The target was a ribosomal-protein-alanine N-acetyltransferase from Bacillales, with the sequence: MKCEFPVITTERLVLRKMVATDSKDMLEYFSDEQVMKFYGLSPFESEQEALDEIRWYDRIFGTDQGIRWALQTKEGKIIGSCGFHNWDQRHHRAEMGYELSRAYWGQGLMSEALAAVINYGFHTLPLNRIQALVEPENTQSLRLLEKAGFRQEGILSQYEFTSGKYDDLCMCAPVKSEYINRSQK

The starting design was a 69-residue minibinder: MILSIKREEMDGETFWRLRLERAGLEETGYIFEYWAPNDAGEMATTYWFRASRRAGAFSTLDAALAFAQ

Modelled complex:
Amino acid sequence: MKCEFPVITTERLVLRKMVATDSKDMLEYFSDEQVMKFYGLSPFESEQEALDEIRWYDRIFGTDQGIRWALQTKEGKIIGSCGFHNWDQRHHRAEMGYELSRAYWGQGLMSEALAAVINYGFHTLPLNRIQALVEPENTQSLRLLEKAGFRQEGILSQYEFTSGKYDDLCMCAPVKSEYINRSQK
Amino acid sequence: MILSIKREEMDGETFWRLRLERAGLEETGYIFEYWAPNDAGEMATTYWFRASRRAGAFSTLDAALAFAQ
């Protein structure tokens, strides 16, 4: 039986299911080379690629392998996404992914979304471990995760082959006990 | 590396769910079918692969599976 997609409201955002009519807003941020610089995919060139991405979000939710929230402003614009994929039901862990339209950087919006999504992950799913794989050169993402309570656990050396070279990935994570202890301070 | 392949159907749509492994880390990938004109202008099945950091479109399932490796 399919669970209804959860809606989370934050100070400035509504986190909701991404739907096909959001595809043009999605294309706007996924076509930006700076947004996509460390994402692992080439910038999108067509609305069809955005519709295909939304199909992927539907399938990870429908097969219990993840959940990806659209980040909607109070004005109704979709400005990014945030959520979990590679959800391991047996081991109660998942991988976090996110992106934000460049026009909305530097305003604390992704930190606001991450806090809500991480809380949902540890208390509602529930998860014991949330992890992220981040290129070491992606200092913006590493700072964002550090503020959200992640610590760097180690380097996966030359884990990806991208643009003609091998790239390292940093494994970042909190476990639930670390998150709970930090939030009590 | 592909650890398993499962053909599934949801909401009337057929897809393939893949369990993948890279350097001891597991991930889930998907292959979807969609209908598009080929170079000859004939409607044909196209296969779209998606995992968290990789994606691609292919004319055959075998090509999509090879890319997923």

The site centred on a target helix carrying Asp52, Glu53, Arg55, Trp56, Arg59 and Thr63, against which the binder laid its strands. Nearby binder residues reached the target's His85, Tyr159 and Glu160 and the loop residues Gln65, Asn86 and Glu135. All structures and outcomes described here were computed predictions, not laboratory measurements. Each trial placed substitutions in the best design so far, called the baseline, and was judged against it.

## Trial 1: F32Y/S52N

F32Y/S52N decreased predicted affinity. On the binder's third strand, Phe32 had rested against the target's Arg55, Trp56 and Arg59, whereas Tyr32 kept only Arg55. The binder's loop residue Asn52 retained the serine's contact with target His85 and added hydrogen bonds to His85 and Glu95. The lost aromatic packing may have outweighed these polar gains, although the substitutions were not tested separately.

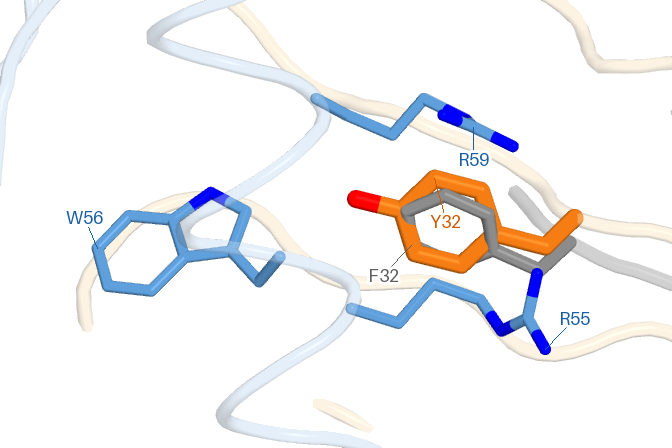
F32Y beside target Arg55, Trp56 and Arg59, with the old side chain in gray, the new one in orange and target residues in blue. Throughout, dashed lines are the polar contacts of just the one model drawn; the text goes by what most predictions agree on, which may be fewer bonds.

## Trial 2: G12D/W48F

With G12D/W48F, predicted affinity increased, and the variant became the baseline. Binder loop position 12 had no lasting target contact as either glycine or aspartate. On the fourth strand, Trp48 had lain against target Asp52 and Trp56; the smaller Phe48 touched only Asp52. Elsewhere, binder Arg17 gained a hydrogen bond to the backbone of target Thr63, and binder Arg53 reached target Leu169. The smaller ring may have let the binder settle differently, but neither substitution could be credited alone.

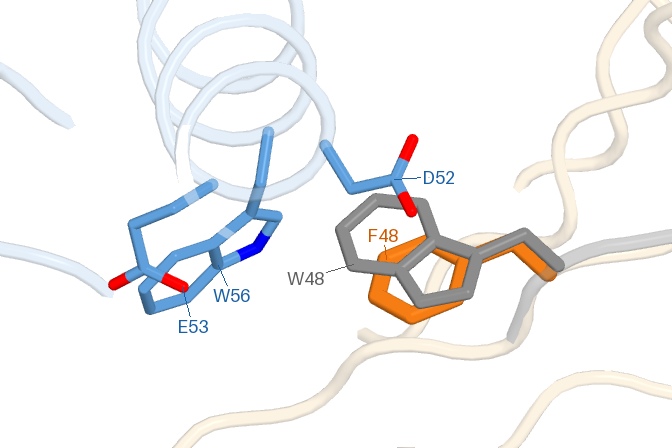
W48F with target Asp52, Glu53 and Trp56.

## Trial 3: F48Y/R50H

Predicted affinity fell sharply with F48Y/R50H. Binder Tyr48 met target Asp52 much as phenylalanine had. On the same strand, Arg50 had formed a salt bridge with target Glu53 while lying against Trp56. His50 still touched both, but offered Glu53 a hydrogen bond in place of the ion pair. Histidine is shorter and mostly uncharged, making this a plausible source of the loss. Binder Glu26 also came close to the similarly charged target Asp88.

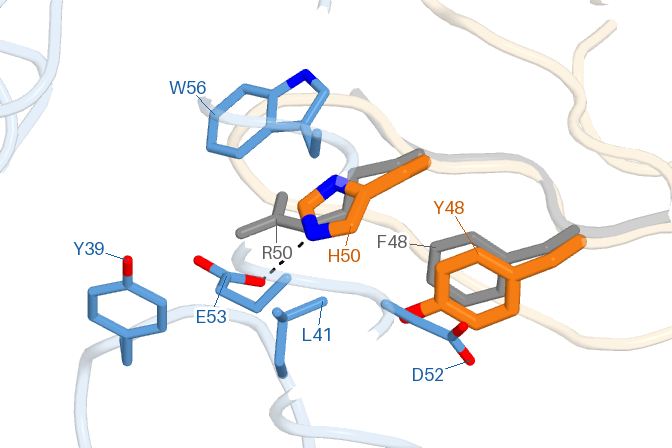
R50H and F48Y with target Tyr39, Leu41, Asp52, Glu53 and Trp56.

## Trial 4: L25N/T28Q

L25N/T28Q, both on the third strand, lowered predicted affinity. Gln28 preserved the threonine's hydrogen bonds to target Gln65 and Asn86, and added packing against Asn86 and a hydrogen bond to the backbone of Trp87. Asn25 still touched target Tyr159, but presented a polar amide where leucine had offered a hydrophobic surface. That exchange, or binder Ser52 parting from target His85, may have cost more than the glutamine supplied.

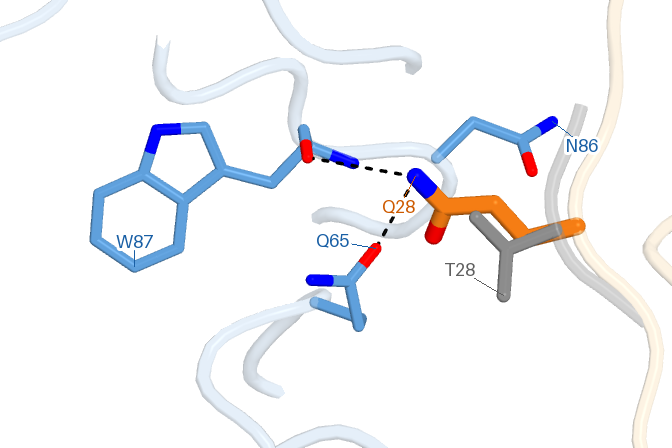
T28Q with target Gln65, Asn86 and Trp87.

## Trial 5: L25I/R53Q

The pair L25I/R53Q led to a decrease in predicted affinity. Ile25 stayed against target Tyr159. The binder's loop residue Arg53 had formed salt bridges with target Glu135 and Glu160, hydrogen-bonded to the Phe38 backbone and touched Leu169; neutral Gln53 merely rested against Glu160. Binder Arg22 also lost its backbone hydrogen bond to Tyr159, while binder Arg50 gained a hydrogen bond to target Tyr39. The effects of the missing charge and the altered branching at position 25 could not be separated.

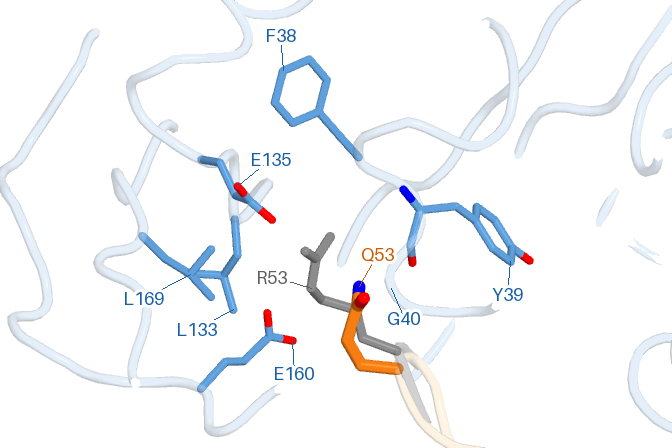
R53Q with target Phe38, Tyr39, Gly40, Leu133, Glu135, Glu160 and Leu169.

## Trial 6: M10A/R53A

Predicted affinity decreased with M10A/R53A. On the first strand, Met10 had covered target Arg59 and Gly62 and made a backbone hydrogen bond to Arg59, a residue that Ala10 only grazed. Binder Ala53 gave up the arginine's polar interactions and just brushed target Gly40, Leu41 and Glu160. Both truncations removed contact surface, so either could have contributed.

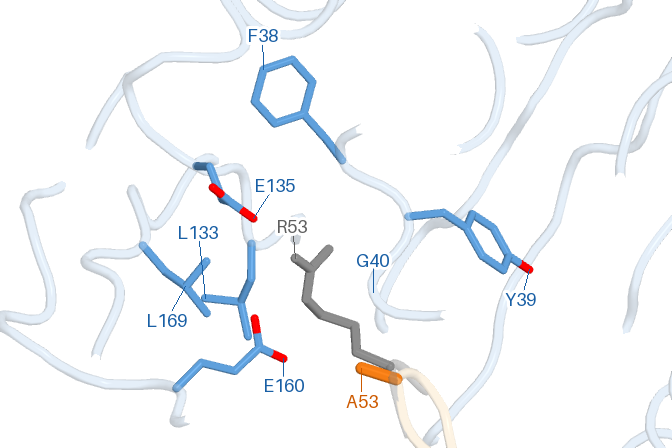
R53A with target Phe38, Tyr39, Gly40, Leu133, Glu135, Glu160 and Leu169.

## Trial 7: R53S

R53S left predicted affinity essentially unchanged, and the baseline was retained. Serine replaced the arginine's network with a hydrogen bond to target Glu160. Meanwhile, binder Arg22 lost its backbone hydrogen bond to target Tyr159 and formed a salt bridge with Glu160, perhaps compensating. Arg53 was thus replaceable despite its many contacts. The preceding decreases may have come from the accompanying substitutions, or from glutamine and alanine failing to hydrogen-bond to Glu160.

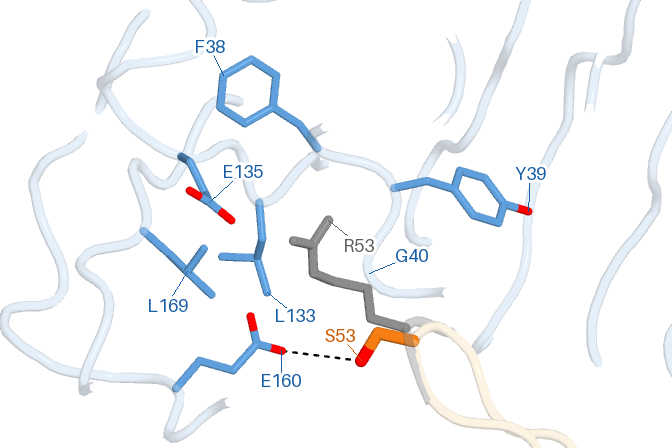
R53S with target Phe38, Tyr39, Gly40, Leu133, Glu135, Glu160 and Leu169.

## Trial 8: D11N/E13K

D11N/E13K caused a large decrease in predicted affinity, and the binder could no longer be placed reliably on the target. In the baseline, the binder's loop residue Asp11 paired with target Arg59, and Glu13 on the second strand paired with Arg55 and Arg59. Neutralizing one acid and reversing the charge of the other probably turned attraction to these arginines into repulsion.

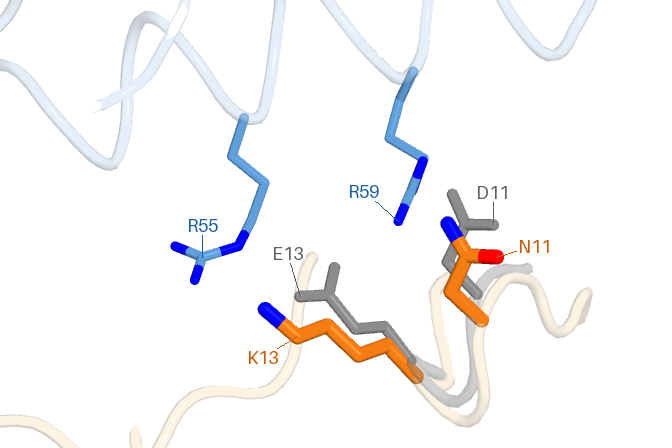
E13K and D11N, laid onto the baseline's pose, with target Arg55 and Arg59.

## Trial 9: A23V/R50Y

For A23V/R50Y, predicted affinity dropped steeply, and no dependable binding arrangement emerged. The binder's Ala23 had sat in a loop against target Tyr159, where valine would add branched bulk. Tyrosine at binder position 50 could in principle lie against target Trp56, but lacked a positive charge for Glu53. This echoed the histidine variant, although a second substitution again clouded the cause.

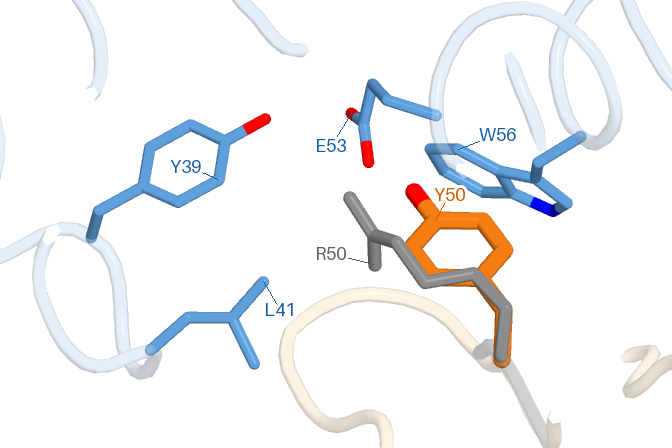
R50Y, laid onto the baseline's pose, with target Tyr39, Leu41, Glu53 and Trp56.

## Trial 10: E21D/W35E

E21D/W35E increased predicted affinity and was carried forward as the baseline. These positions, on the binder's second and third strands, made no persistent contact with the target before or after substitution, so the contacts did not explain the gain. An effect on the binder's own conformation or overall charge was possible.

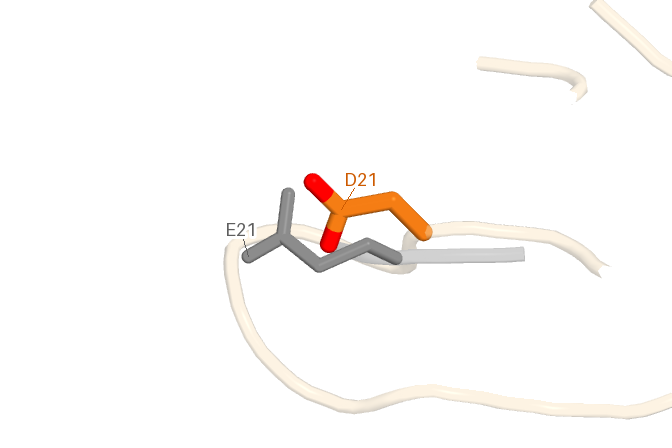
E21D, with no target residue close enough to be drawn.

## Trial 11: A55T

A decrease in predicted affinity followed A55T. On the binder's fifth strand, alanine and threonine both rested against target Leu41, leaving no changed contact to account for the result. A larger, partly polar side chain may simply have suited this hydrophobic neighbour less well than a methyl group.

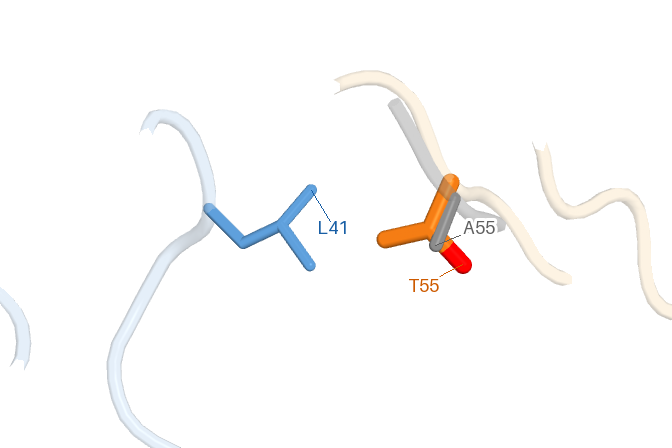
A55T beside target Leu41.

## Trial 12: R50V

R50V alone greatly decreased predicted affinity and left the binder's placement uncertain. Valine could neither supply a charge to target Glu53 nor match the long side chain that had lain along Trp56. This trial isolated the importance of binder Arg50, and suggested that its removal also lay behind the large losses with histidine and tyrosine.

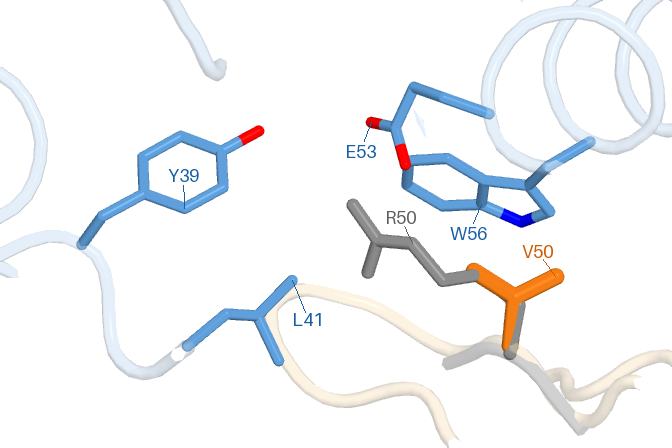
R50V, laid onto the baseline's pose, with target Tyr39, Leu41, Glu53 and Trp56.

## Trial 13: A57K

Predicted affinity increased with A57K, which entered the baseline. Ala57, on the binder's fifth strand, had made no sustained target contact, whereas lysine reached target Asp52 and formed a salt bridge. As this was the only substitution, the gain most likely came from placing a long, positive side chain within reach of the acidic part of the helix.

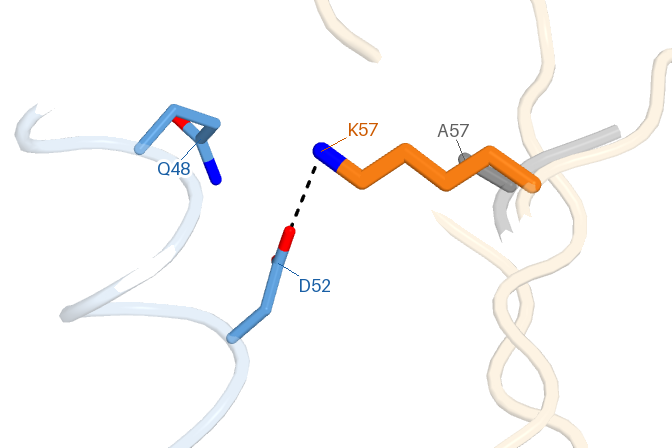
A57K with target Gln48 and Asp52.

## Trial 14: E27N/F48R

E27N/F48R reduced predicted affinity. On the third strand, Asn27 hydrogen-bonded to target Asn86, which the glutamate had hardly reached. Binder Ser52 also gained a hydrogen bond to target His85. However, binder Arg48 lay against target Asp52 without forming a salt bridge, and binder Lys57 lost its own bridge to that residue. The added positive charge may have displaced the lysine without taking over its role.

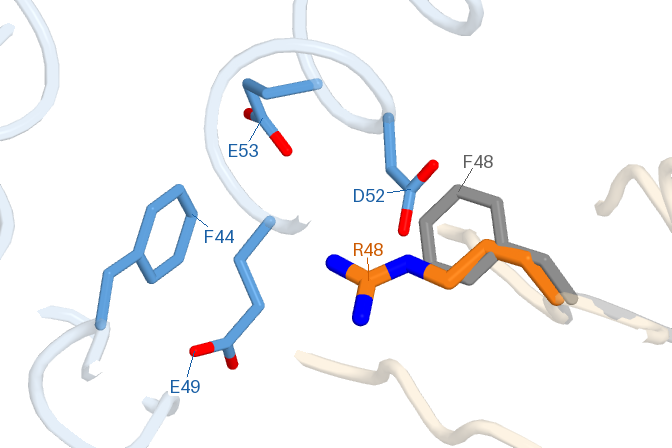
F48R with target Phe44, Glu49, Asp52 and Glu53.

## Trial 15: R22N/K57R

R22N/K57R made no appreciable difference to predicted affinity and was not adopted. On the second strand, Asn22 kept the backbone hydrogen bond to target Tyr159 and also packed against it. Arg57 preserved the salt bridge to target Asp52 and added another to Glu49, while binder Ser52 exchanged packing on target His85 for hydrogen bonds to His85 and Glu95. Either basic residue seemed to serve at position 57, although opposing effects of the two substitutions could have cancelled.

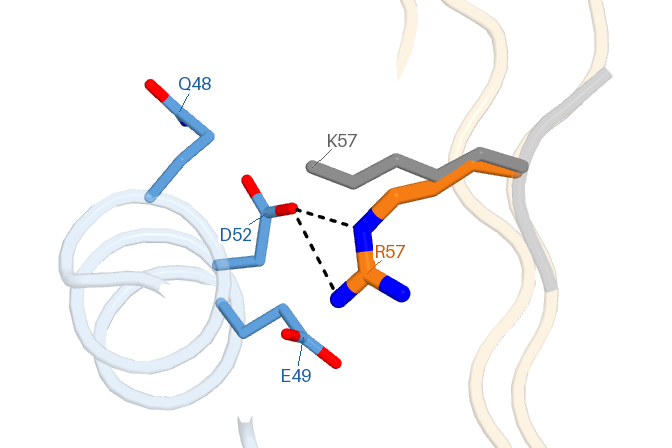
K57R with target Gln48, Glu49 and Asp52.

## Trial 16: A23I/F32L

With A23I/F32L, predicted affinity decreased. Despite its greater size, binder Ile23 made only glancing contact with target Tyr159, against which alanine had packed. Binder Leu32 still met target Arg55 and Arg59 but lost Trp56. Tyrosine at this position had lost the same contact, suggesting that phenylalanine fitted particularly well, though neither replacement was tested alone.

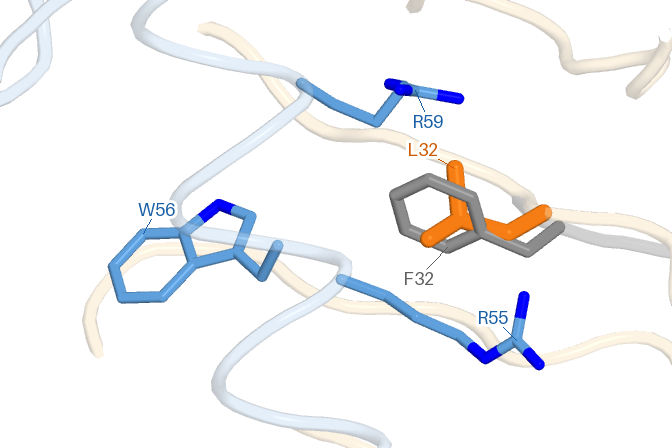
F32L with target Arg55, Trp56 and Arg59.

## The final design

The best design, from trial 13, carried G12D/E21D/W35E/W48F/A57K and had a confidently modelled interface, with predicted affinity far above that of the start. Its sequence was: MILSIKREEMDDETFWRLRLDRAGLEETGYIFEYEAPNDAGEMATTYFFRASRRAGKFSTLDAALAFAQ

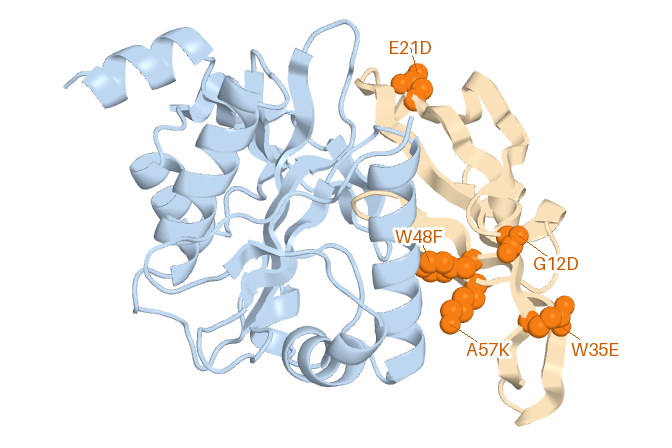
The final complex, with the target in pale blue, the binder in pale orange and side chains that differ from the start as orange spheres.

## What the target asks of a binder

Above all, the predictions favored matching the charges along the target's helix. Its acidic residues called for arginine at binder position 50, facing Glu53 and lying on Trp56, and for lysine, or probably arginine, at position 57, facing Asp52. Its Arg55 and Arg59 called for the binder's acidic pair, Asp11 and Glu13.

Around these ion pairs, the favored design covered the helix with Met10, Phe15, Tyr30, Phe32, Tyr34 and Phe48, although positions 15, 30 and 34 were never varied. It placed a small Ala23 and a hydrophobic Leu25 against target Tyr159, and a small Ala55 against target Leu41. Binder position 53 accepted either arginine or serine beside target Glu160.

The predictions argued most strongly against replacing Arg50 or stripping the negative charge from positions 11 and 13. They also disfavored threonine at binder position 55 and, on evidence from paired substitutions, bulkier residues at 23, tyrosine or leucine at 32, and arginine at 48. Additional hydrogen bonds around target His85 and Asn86 brought no net predicted gain in the variants that formed them.